The site on the DUF6894 domain-containing protein from Microvirga posed a problem of mixed chemistry. A binder had to cover leucine, proline and phenylalanine side chains while accommodating nearby arginines and glutamates, which are costly to shield from water without polar partners.

Target sequence: MRCFFHLVSNHDEIIDNAGIEVQDLESAKAQAQTAIEELRAEIGTEAHDWSGWRLEIVCPLGTLLHSVQLTQSIH

Starting antibody Fv: VH: QVQLVQSGAEVKKPGSSVKVSCKASGGTDISNAVSWVRQAPGQGLEWMGGIDTDFDVTNYAQKFQGRVTITADESTSTAYMELSSLRSEDTAVYYCARPPENKMSLLFWGQGTLVTVSS VL: DIQMTQSPSSLSASVGDRVTITCRASQSVYSILNWYQQKPGKAPKLLIYAASSLQSGVPSRFSGSGSGTDFTLTISSLQPEDFATYYCQQQRLNTATFGQGTKVEIK

Modelled complex:
């Protein structure tokens, strides 16, 4: 089954136009978490919050299946 | 190429139900997602709902919630839309539409099914 | 449900004119917006997906732009075969919503 991983905020977006083949929704959620960790490591030097950014998993209908906030501000 | 073939035109009385079928054939690059869209005479396109059996998702537009049921049979590549408690304003052409495997956009459309509701 | 408002509802233009149709969403749909063309008696045809990506087989005189809430479809040089009704459609949230349509008539 294929779903799409969008990285979005109030001001910016990186839209996944190709999608990713996944076995099920739980594996899609695990891949989303891995992608978030890889994105943070690629940026490497950031000690800032990712407030307002999230990774959204959507199906081919455009239905939101899952949403994961990146790092929150310190509370 | 991919073809979506819908069941034939129907004439219905107020208060009855209609079930329209949509069968996919001829392609391998089509998503299991199906949307249903209707168009009343002289009016615009109106999304009714959609189903994706891969993710156990069925969504309905708020306007049709409670009157529409969308189902699919993957073994026959056929989707169904049933609209109950019909009234004259439900007279419309009903379309099924499906995205390609790797896009979310509605690339493939059925020929449309005219449903006429008259007393 | 997200409301999609197109403007104008109709327009008349001459062959060769530049035509601009706008679409406004009641809340952000990012760039997850499609444009369709529909001729009388026929099913809609996908023109633009992801706000600005041209569907295969669609003439290059069609282009799309925008993100968030405000989107534009442009026909750079109107042709006789472009007489049709055009619809925007969002697919970001749990429902897919069409604009009310824009009818393009050739003078």
């Amino acid at each position: 089954m294929r779903c799409f991983f969008h990285l979005v905020s109030n001001h910016d977006e990186i839209i996944d136009n190709a999608g990713i083949e996944v076995q099920d929704l739980e594996s899609a959620k695990a891949q989303a978490q891995t992608a978030i960790e890889e994105l943070r490591a690629e940026i490497g030097t950031e000690a800032h919050d990712w407030s307002g950014w999230r990774l959204e998993i959507v199906c081919p209908l455009g239905t939101l299946l899952h949403s994961v906030q990146l790092t929150q501000s310190i509370h | 190429q991919v073809q979506l073939v819908q069941s034939g035109a129907e004439v219905k009385k107020p208060g009855s139900s209609v079930k329209v079928s949509c069968k996919a054939s001829g392609g391998t690059d089509i998503s299991n997602a199906v949307s249903w869209v209707r168009q009343a005479p002289g009016q615009g396109l109106e999304w009714m709902g959609g189903i994706d059996t891969d993710f156990d998702v069925t969504n309905y537009a708020q306007k049709f919630q409670g009157r529409v049921t969308i189902t699919a049979d993957e073994s026959t590549s056929t989707a169904y839309m049933e609209l109950s408690s019909l009234r004259s304003e439900d007279t419309a052409v009903y379309y099924c539409a499906r995205p390609p495997e790797n896009k979310m956009s509605l690339l493939f459309w059925g020929q449309g099914t005219l449903v006429t509701v008259s007393s | 449900d997200i409301q999609m408002t197109q403007s104008p509802s109709s327009l008349s233009a001459s062959v060769g004119d530049r035509v601009t149709i706008t679409c406004r969403a009641s809340q952000s749909v990012y760039s997850i917006l499609n444009w369709y063309q529909q001729k009388p008696g026929k099913a809609p045809k996908l023109l633009i997906y992801a706000a600005s990506s041209l569907q295969s087989g669609v003439p290059s005189r069609f282009s799309g732009s925008g993100s968030g809430t405000d989107f534009t479809l442009t026909i750079s040089s109107l042709q006789p075969e472009d007489f049709a009704t055009y619809y925007c459609q969002q697919q970001r949230l749990n429902t897919a919503t069409f604009g009310q349509g824009t009818k393009v008539e050739i003078k």

Structures and binding outcomes alike were computational predictions, not experimental measurements. Numbering ran sequentially along each chain, not by an antibody scheme. Below, residues without a heavy-chain or light-chain label belong to the target.

## Heavy-chain K103F

Heavy-chain Lys103, in CDR-H3, only grazed Phe4 and Asn17. With K103F, the binder was expected to bind just as tightly as the starting design. The ring made the same marginal contacts and apparently found nothing more to cover.

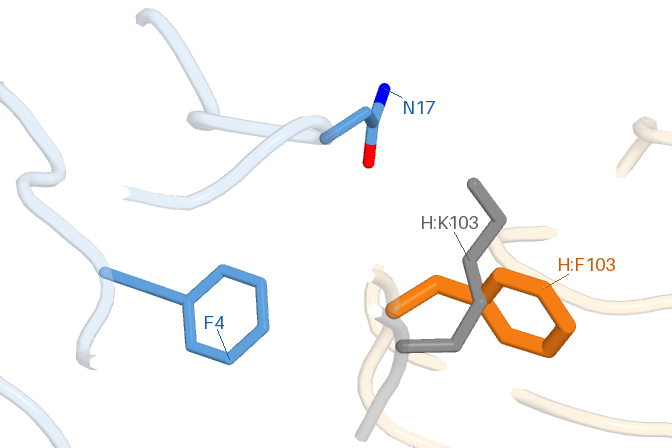
Heavy-chain K103F near Phe4 and Asn17, with the old side chain gray, the new one orange and target residues blue. Here and below, any dashes link polar atoms that lie close in one sampled model; a bond that most other predictions lack is treated as absent in the text.

## Heavy-chain G50E and light-chain S31A

Heavy-chain Gly50 (CDR-H2) brushed Leu61, while light-chain Ser31 (CDR-L1) hydrogen-bonded to Glu13. This mutant's engagement with the target was predicted to fade. The glutamate met Leu61 and bonded to Thr63, but heavy-chain Asp52 left Leu61 and the alanine lost the Glu13 bond. Either replacement could have been responsible.

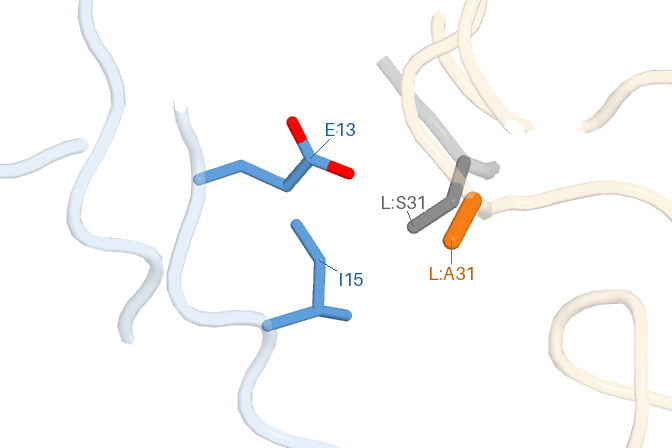
Light-chain S31A with Glu13 and Ile15.

## Light-chain R92E

Light-chain Arg92, in CDR-L3, formed a salt bridge with Glu56 but lay near the like-charged Arg54. R92E left the binder's computed potency essentially unchanged. The glutamate now sat near Glu56, probably trading one repulsion for another, while neighboring light-chain residues gained bonds to the target backbone.

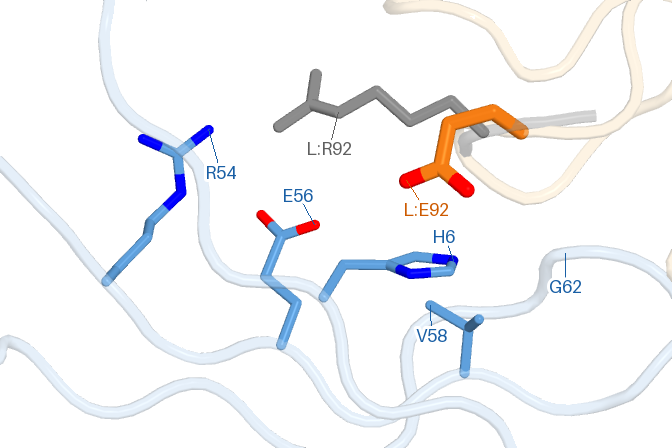
Light-chain R92E with Arg54 and Glu56.

## Heavy-chain M104W and light-chain L93H

Heavy-chain Met104 (CDR-H3) rested against Phe4 and Val58, and light-chain Leu93 (CDR-L3) skimmed Gly62 and Thr63. In the model, this mutant looked like a better binder, and it became the running best. The tryptophan spread across Phe4, His6, Ile15, Asn17 and Pro60, whereas the histidine only grazed Gly62. The broad indole was a plausible source of the gain, though neither replacement was tried alone.

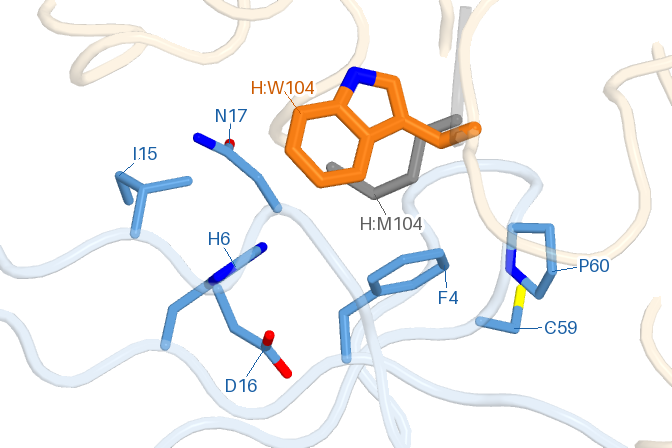
Heavy-chain M104W with Phe4, His6, Ile15, Asn17 and Pro60.

## Heavy-chain D54W

Heavy-chain Asp54, in CDR-H2, lay against Met1. Predicted binding after D54W was worse than that of the running best. The tryptophan kept Met1 and reached Gln23, bonding to its backbone, but heavy-chain Phe55 lost Arg2. The bulky ring may have disturbed its neighbor's packing.

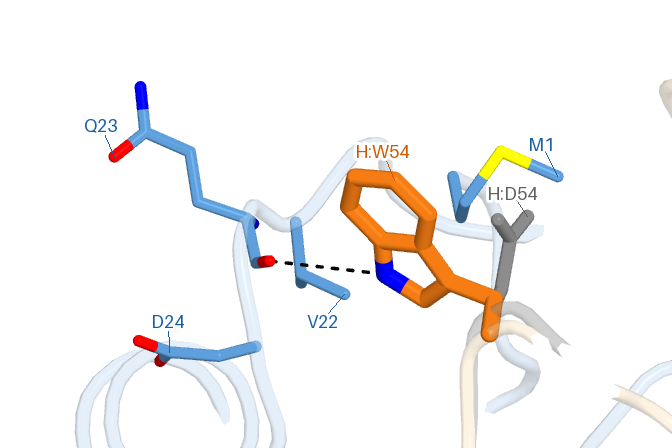
Heavy-chain D54W with Met1 and Gln23.

## Heavy-chain I51V

Heavy-chain Ile51, in CDR-H2, scarcely reached Leu61. With I51V, the binder was expected to hold on as tightly as the running best. Valine was equally peripheral, so the missing methyl group probably mattered little.

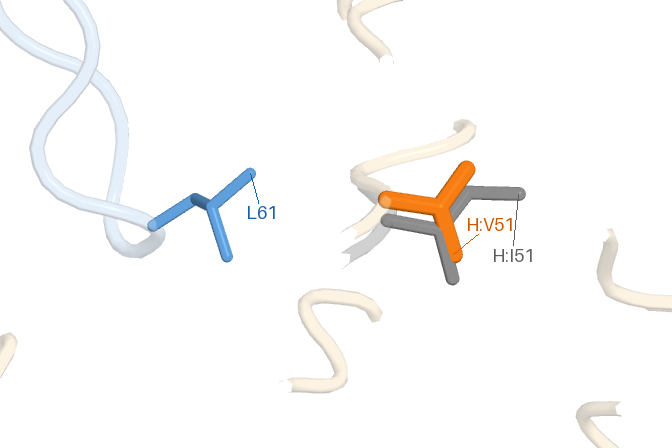
Heavy-chain I51V beside Leu61.

## Light-chain R92S

Light-chain Arg92 still paired with Glu56 close to Arg54. The R92S mutant's modeled engagement remained steady. Serine merely brushed Gly62, and shedding an attraction together with a repulsion may have balanced out.

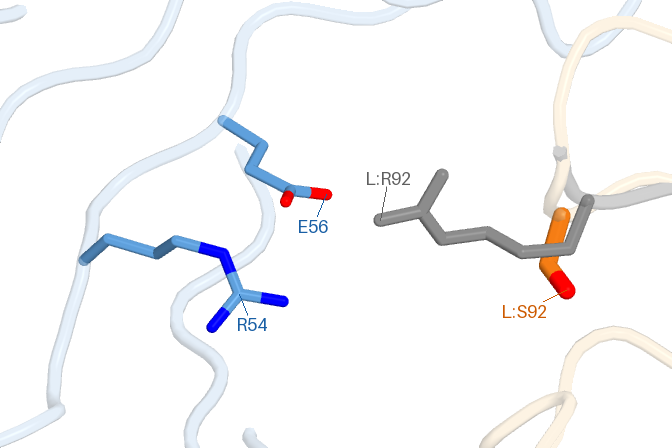
Light-chain R92S with Arg54 and Glu56.

## Heavy-chain K103G

Heavy-chain Lys103 made only glancing contact with Phe4, Asn17 and Pro60. K103G rendered the binder more potent in the prediction and was carried forward. The contacts were unchanged and did not explain the gain. Since phenylalanine had made no difference here, glycine's backbone freedom may have helped the loop settle.

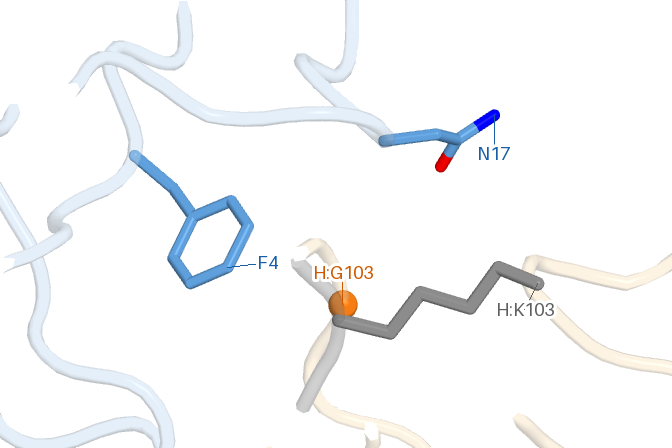
Heavy-chain K103G near Phe4 and Asn17.

## Light-chain R92Y

Light-chain Arg92 remained caught between attraction to Glu56 and repulsion from Arg54. The modeled R92Y mutant looked like a better binder than the running best and took its place. Tyrosine hydrogen-bonded to both residues and leaned on Glu56. Its uncharged hydroxyl can both donate and accept, which probably suited this pair: arginine and glutamate each faced a like charge, and serine was presumably too short.

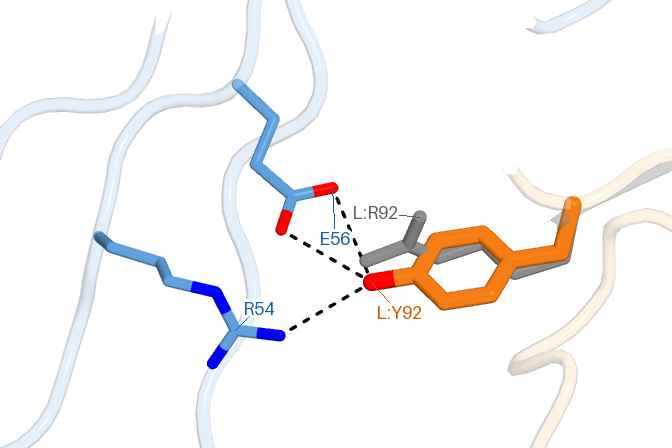
Light-chain R92Y with Arg54 and Glu56.

## Light-chain Q91I

Light-chain Gln91, in CDR-L3, bonded to the backbone of Pro60 and Leu61 and nestled against Leu61. Computed binding after Q91I was on par with that of the running best. Isoleucine only skimmed Leu61 and Gly62, but new bonds from light-chain Asn94 to the Gly62 and Leu64 backbone may have compensated.

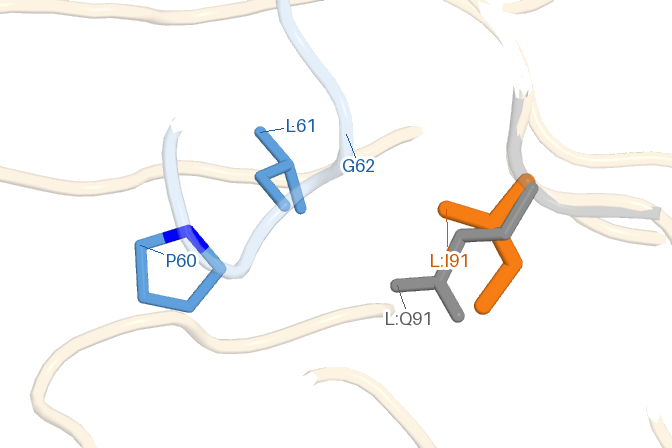
Light-chain Q91I with Pro60, Leu61 and Gly62.

## Heavy-chain V57I

Heavy-chain Val57, in CDR-H2, sat against Thr63. With V57I, the binder was expected to bind just as tightly. Isoleucine also reached Cys59, a gain perhaps offset by packing lost elsewhere, including that of heavy-chain Phe55 against Pro60.

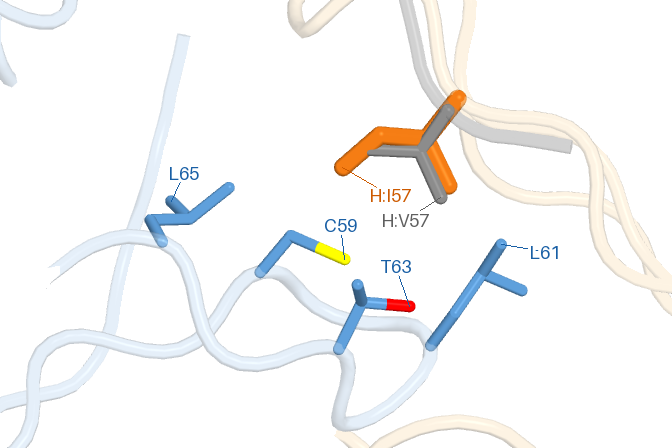
Heavy-chain V57I with Cys59 and Thr63.

## Heavy-chain G50V

Heavy-chain Gly50 lay just within reach of Leu61. The G50V mutant's engagement was predicted to weaken. Valine pressed against Leu61, as did heavy-chain Pro99 and heavy-chain Leu106, while heavy-chain Asp52 lost its contact with Leu61 and light-chain Gln91 lost its bond there. Glycine probably left room for this target loop to seat, consistent with the earlier mutant containing G50E.

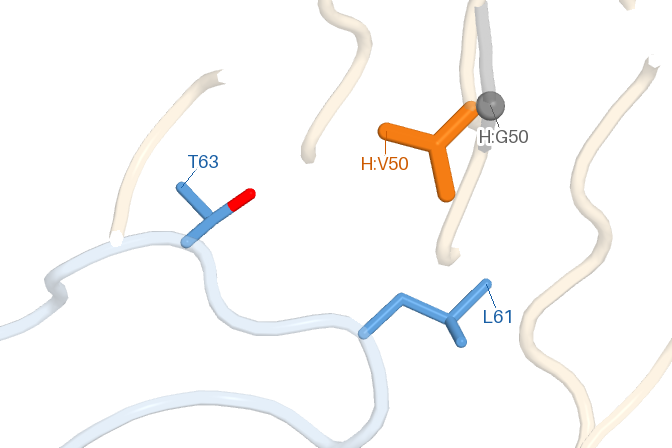
Heavy-chain G50V with Leu61 and Thr63.

## Light-chain S31P and Y92F

Light-chain Ser31 bonded to Glu13 through both side chain and backbone, and light-chain Tyr92 bridged Arg54 and Glu56. Together, S31P and Y92F rendered the binder less potent in the model. Proline, lacking a hydroxyl and an amide hydrogen, lay against Glu13 and Ile15 without bonding, and phenylalanine only grazed Gly62. Lost hydrogen bonds at either position could have explained the decline.

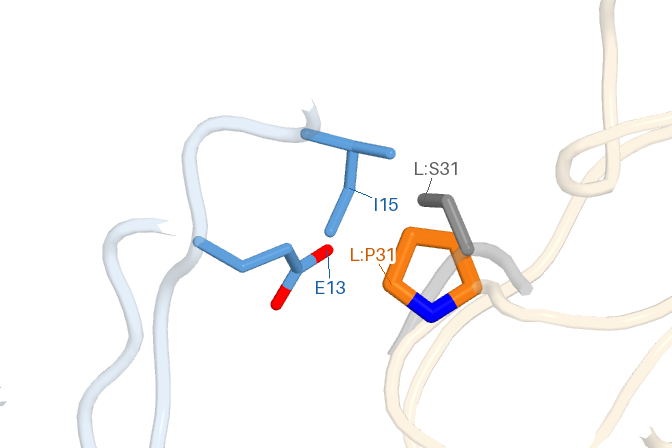
Light-chain S31P with Glu13 and Ile15.

## Heavy-chain D52E and D54S

In CDR-H2, heavy-chain Asp52 contacted Leu61 and heavy-chain Asp54 contacted Met1. By prediction, this mutant looked like neither a better nor a worse binder than the running best. Glutamate added Cys59 and Pro60, and serine kept Met1. Heavy-chain Phe55 lost Pro60, so packing may simply have been redistributed.

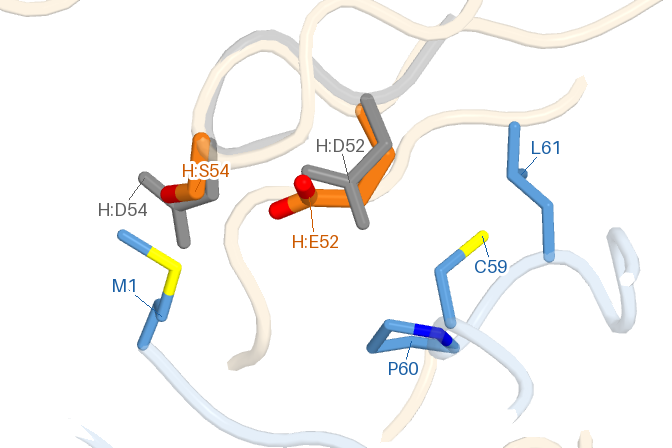
Heavy-chain D52E and D54S with Met1, Cys59, Pro60 and Leu61.

## Heavy-chain D52Q

Heavy-chain Asp52 again started against Leu61. Expected binding after D52Q matched that of the running best. Glutamine covered Leu61 and Pro60, while heavy-chain Phe55 once more gave up Pro60. A negative charge seemed unnecessary here.

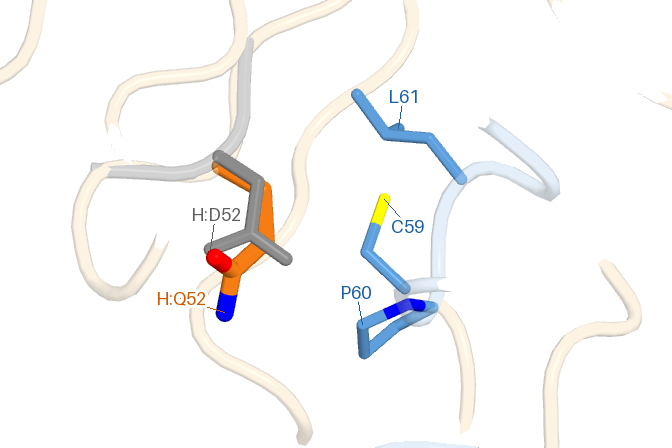
Heavy-chain D52Q with Cys59, Pro60 and Leu61.

## Heavy-chain P99I and light-chain S31T

Heavy-chain Pro99 (CDR-H3) lightly touched Pro60, and light-chain Ser31 held Glu13. With P99I and S31T, the binder was expected to bind less tightly. Isoleucine settled against Pro60 and Leu61, but threonine lost the Glu13 bonds despite having a hydroxyl. That loss or a reshaped CDR-H3 could have been the cause.

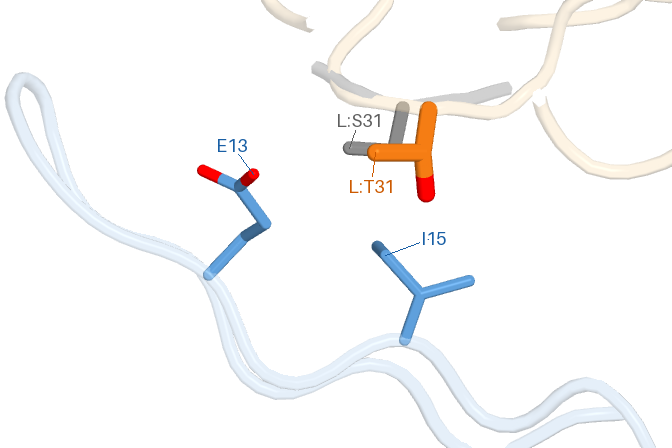
Light-chain S31T with Glu13 and Ile15.

## Heavy-chain N102F

Heavy-chain Asn102, in CDR-H3, rested on Arg2. The N102F mutant's computed engagement held steady. Phenylalanine met the same arginine, apparently with no net benefit from its ring.

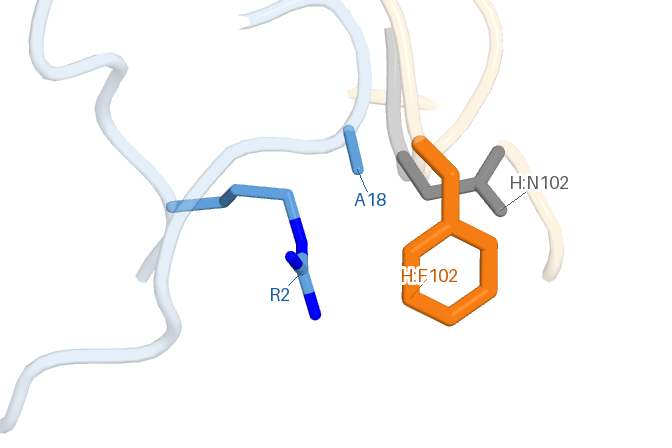
Heavy-chain N102F with Arg2 and Ala18.

## The final design

The overall best combined heavy-chain K103G and M104W with light-chain R92Y and L93H. It was predicted to bind far better than the starting design, and its interface was modeled with confidence.

Final sequence: VH: QVQLVQSGAEVKKPGSSVKVSCKASGGTDISNAVSWVRQAPGQGLEWMGGIDTDFDVTNYAQKFQGRVTITADESTSTAYMELSSLRSEDTAVYYCARPPENGWSLLFWGQGTLVTVSS VL: DIQMTQSPSSLSASVGDRVTITCRASQSVYSILNWYQQKPGKAPKLLIYAASSLQSGVPSRFSGSGSGTDFTLTISSLQPEDFATYYCQQQYHNTATFGQGTKVEIK

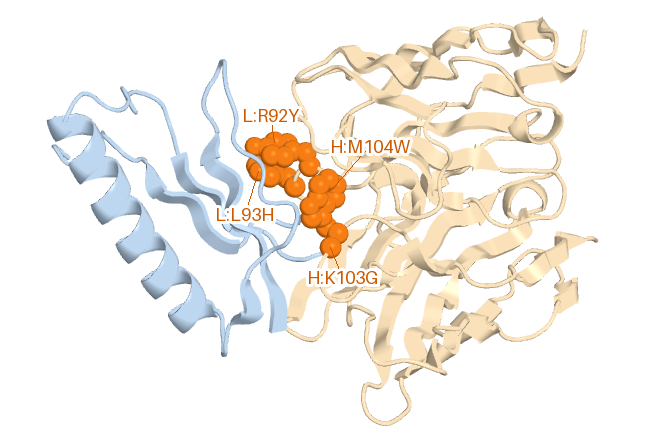
The final complex, with the target pale blue, the binder pale orange and side chains differing from the start as orange spheres.

The predictions favored an interface built around aromatic side chains. Heavy-chain Trp104 covered Phe4 and Pro60 and bonded to the Asp16 backbone, with glycine preferred just before it. Light-chain Tyr92 offered a long, neutral hydrogen-bonding partner to Arg54 and Glu56. Light-chain His93, which arrived with the tryptophan, ended up bonding to Glu56 and the Gly62 and Thr63 backbone. Heavy-chain Phe55, across the target's N-terminus and Pro60, and light-chain Tyr30, against Val8, Glu13 and Arg54, also made broad contact but were never varied.

Small residues were favored at heavy-chain position 50, beside Leu61, and probably at light-chain position 31, where serine held Glu13, although that serine was only ever replaced alongside another residue. Heavy-chain positions 51, 52, 57 and 102 tolerated the replacements tried without benefit. The predictions argued against filling the space at heavy-chain position 50, placing a bulky ring at heavy-chain position 54, or giving up the light-chain hydrogen bonds to Glu13 for extra nonpolar contact.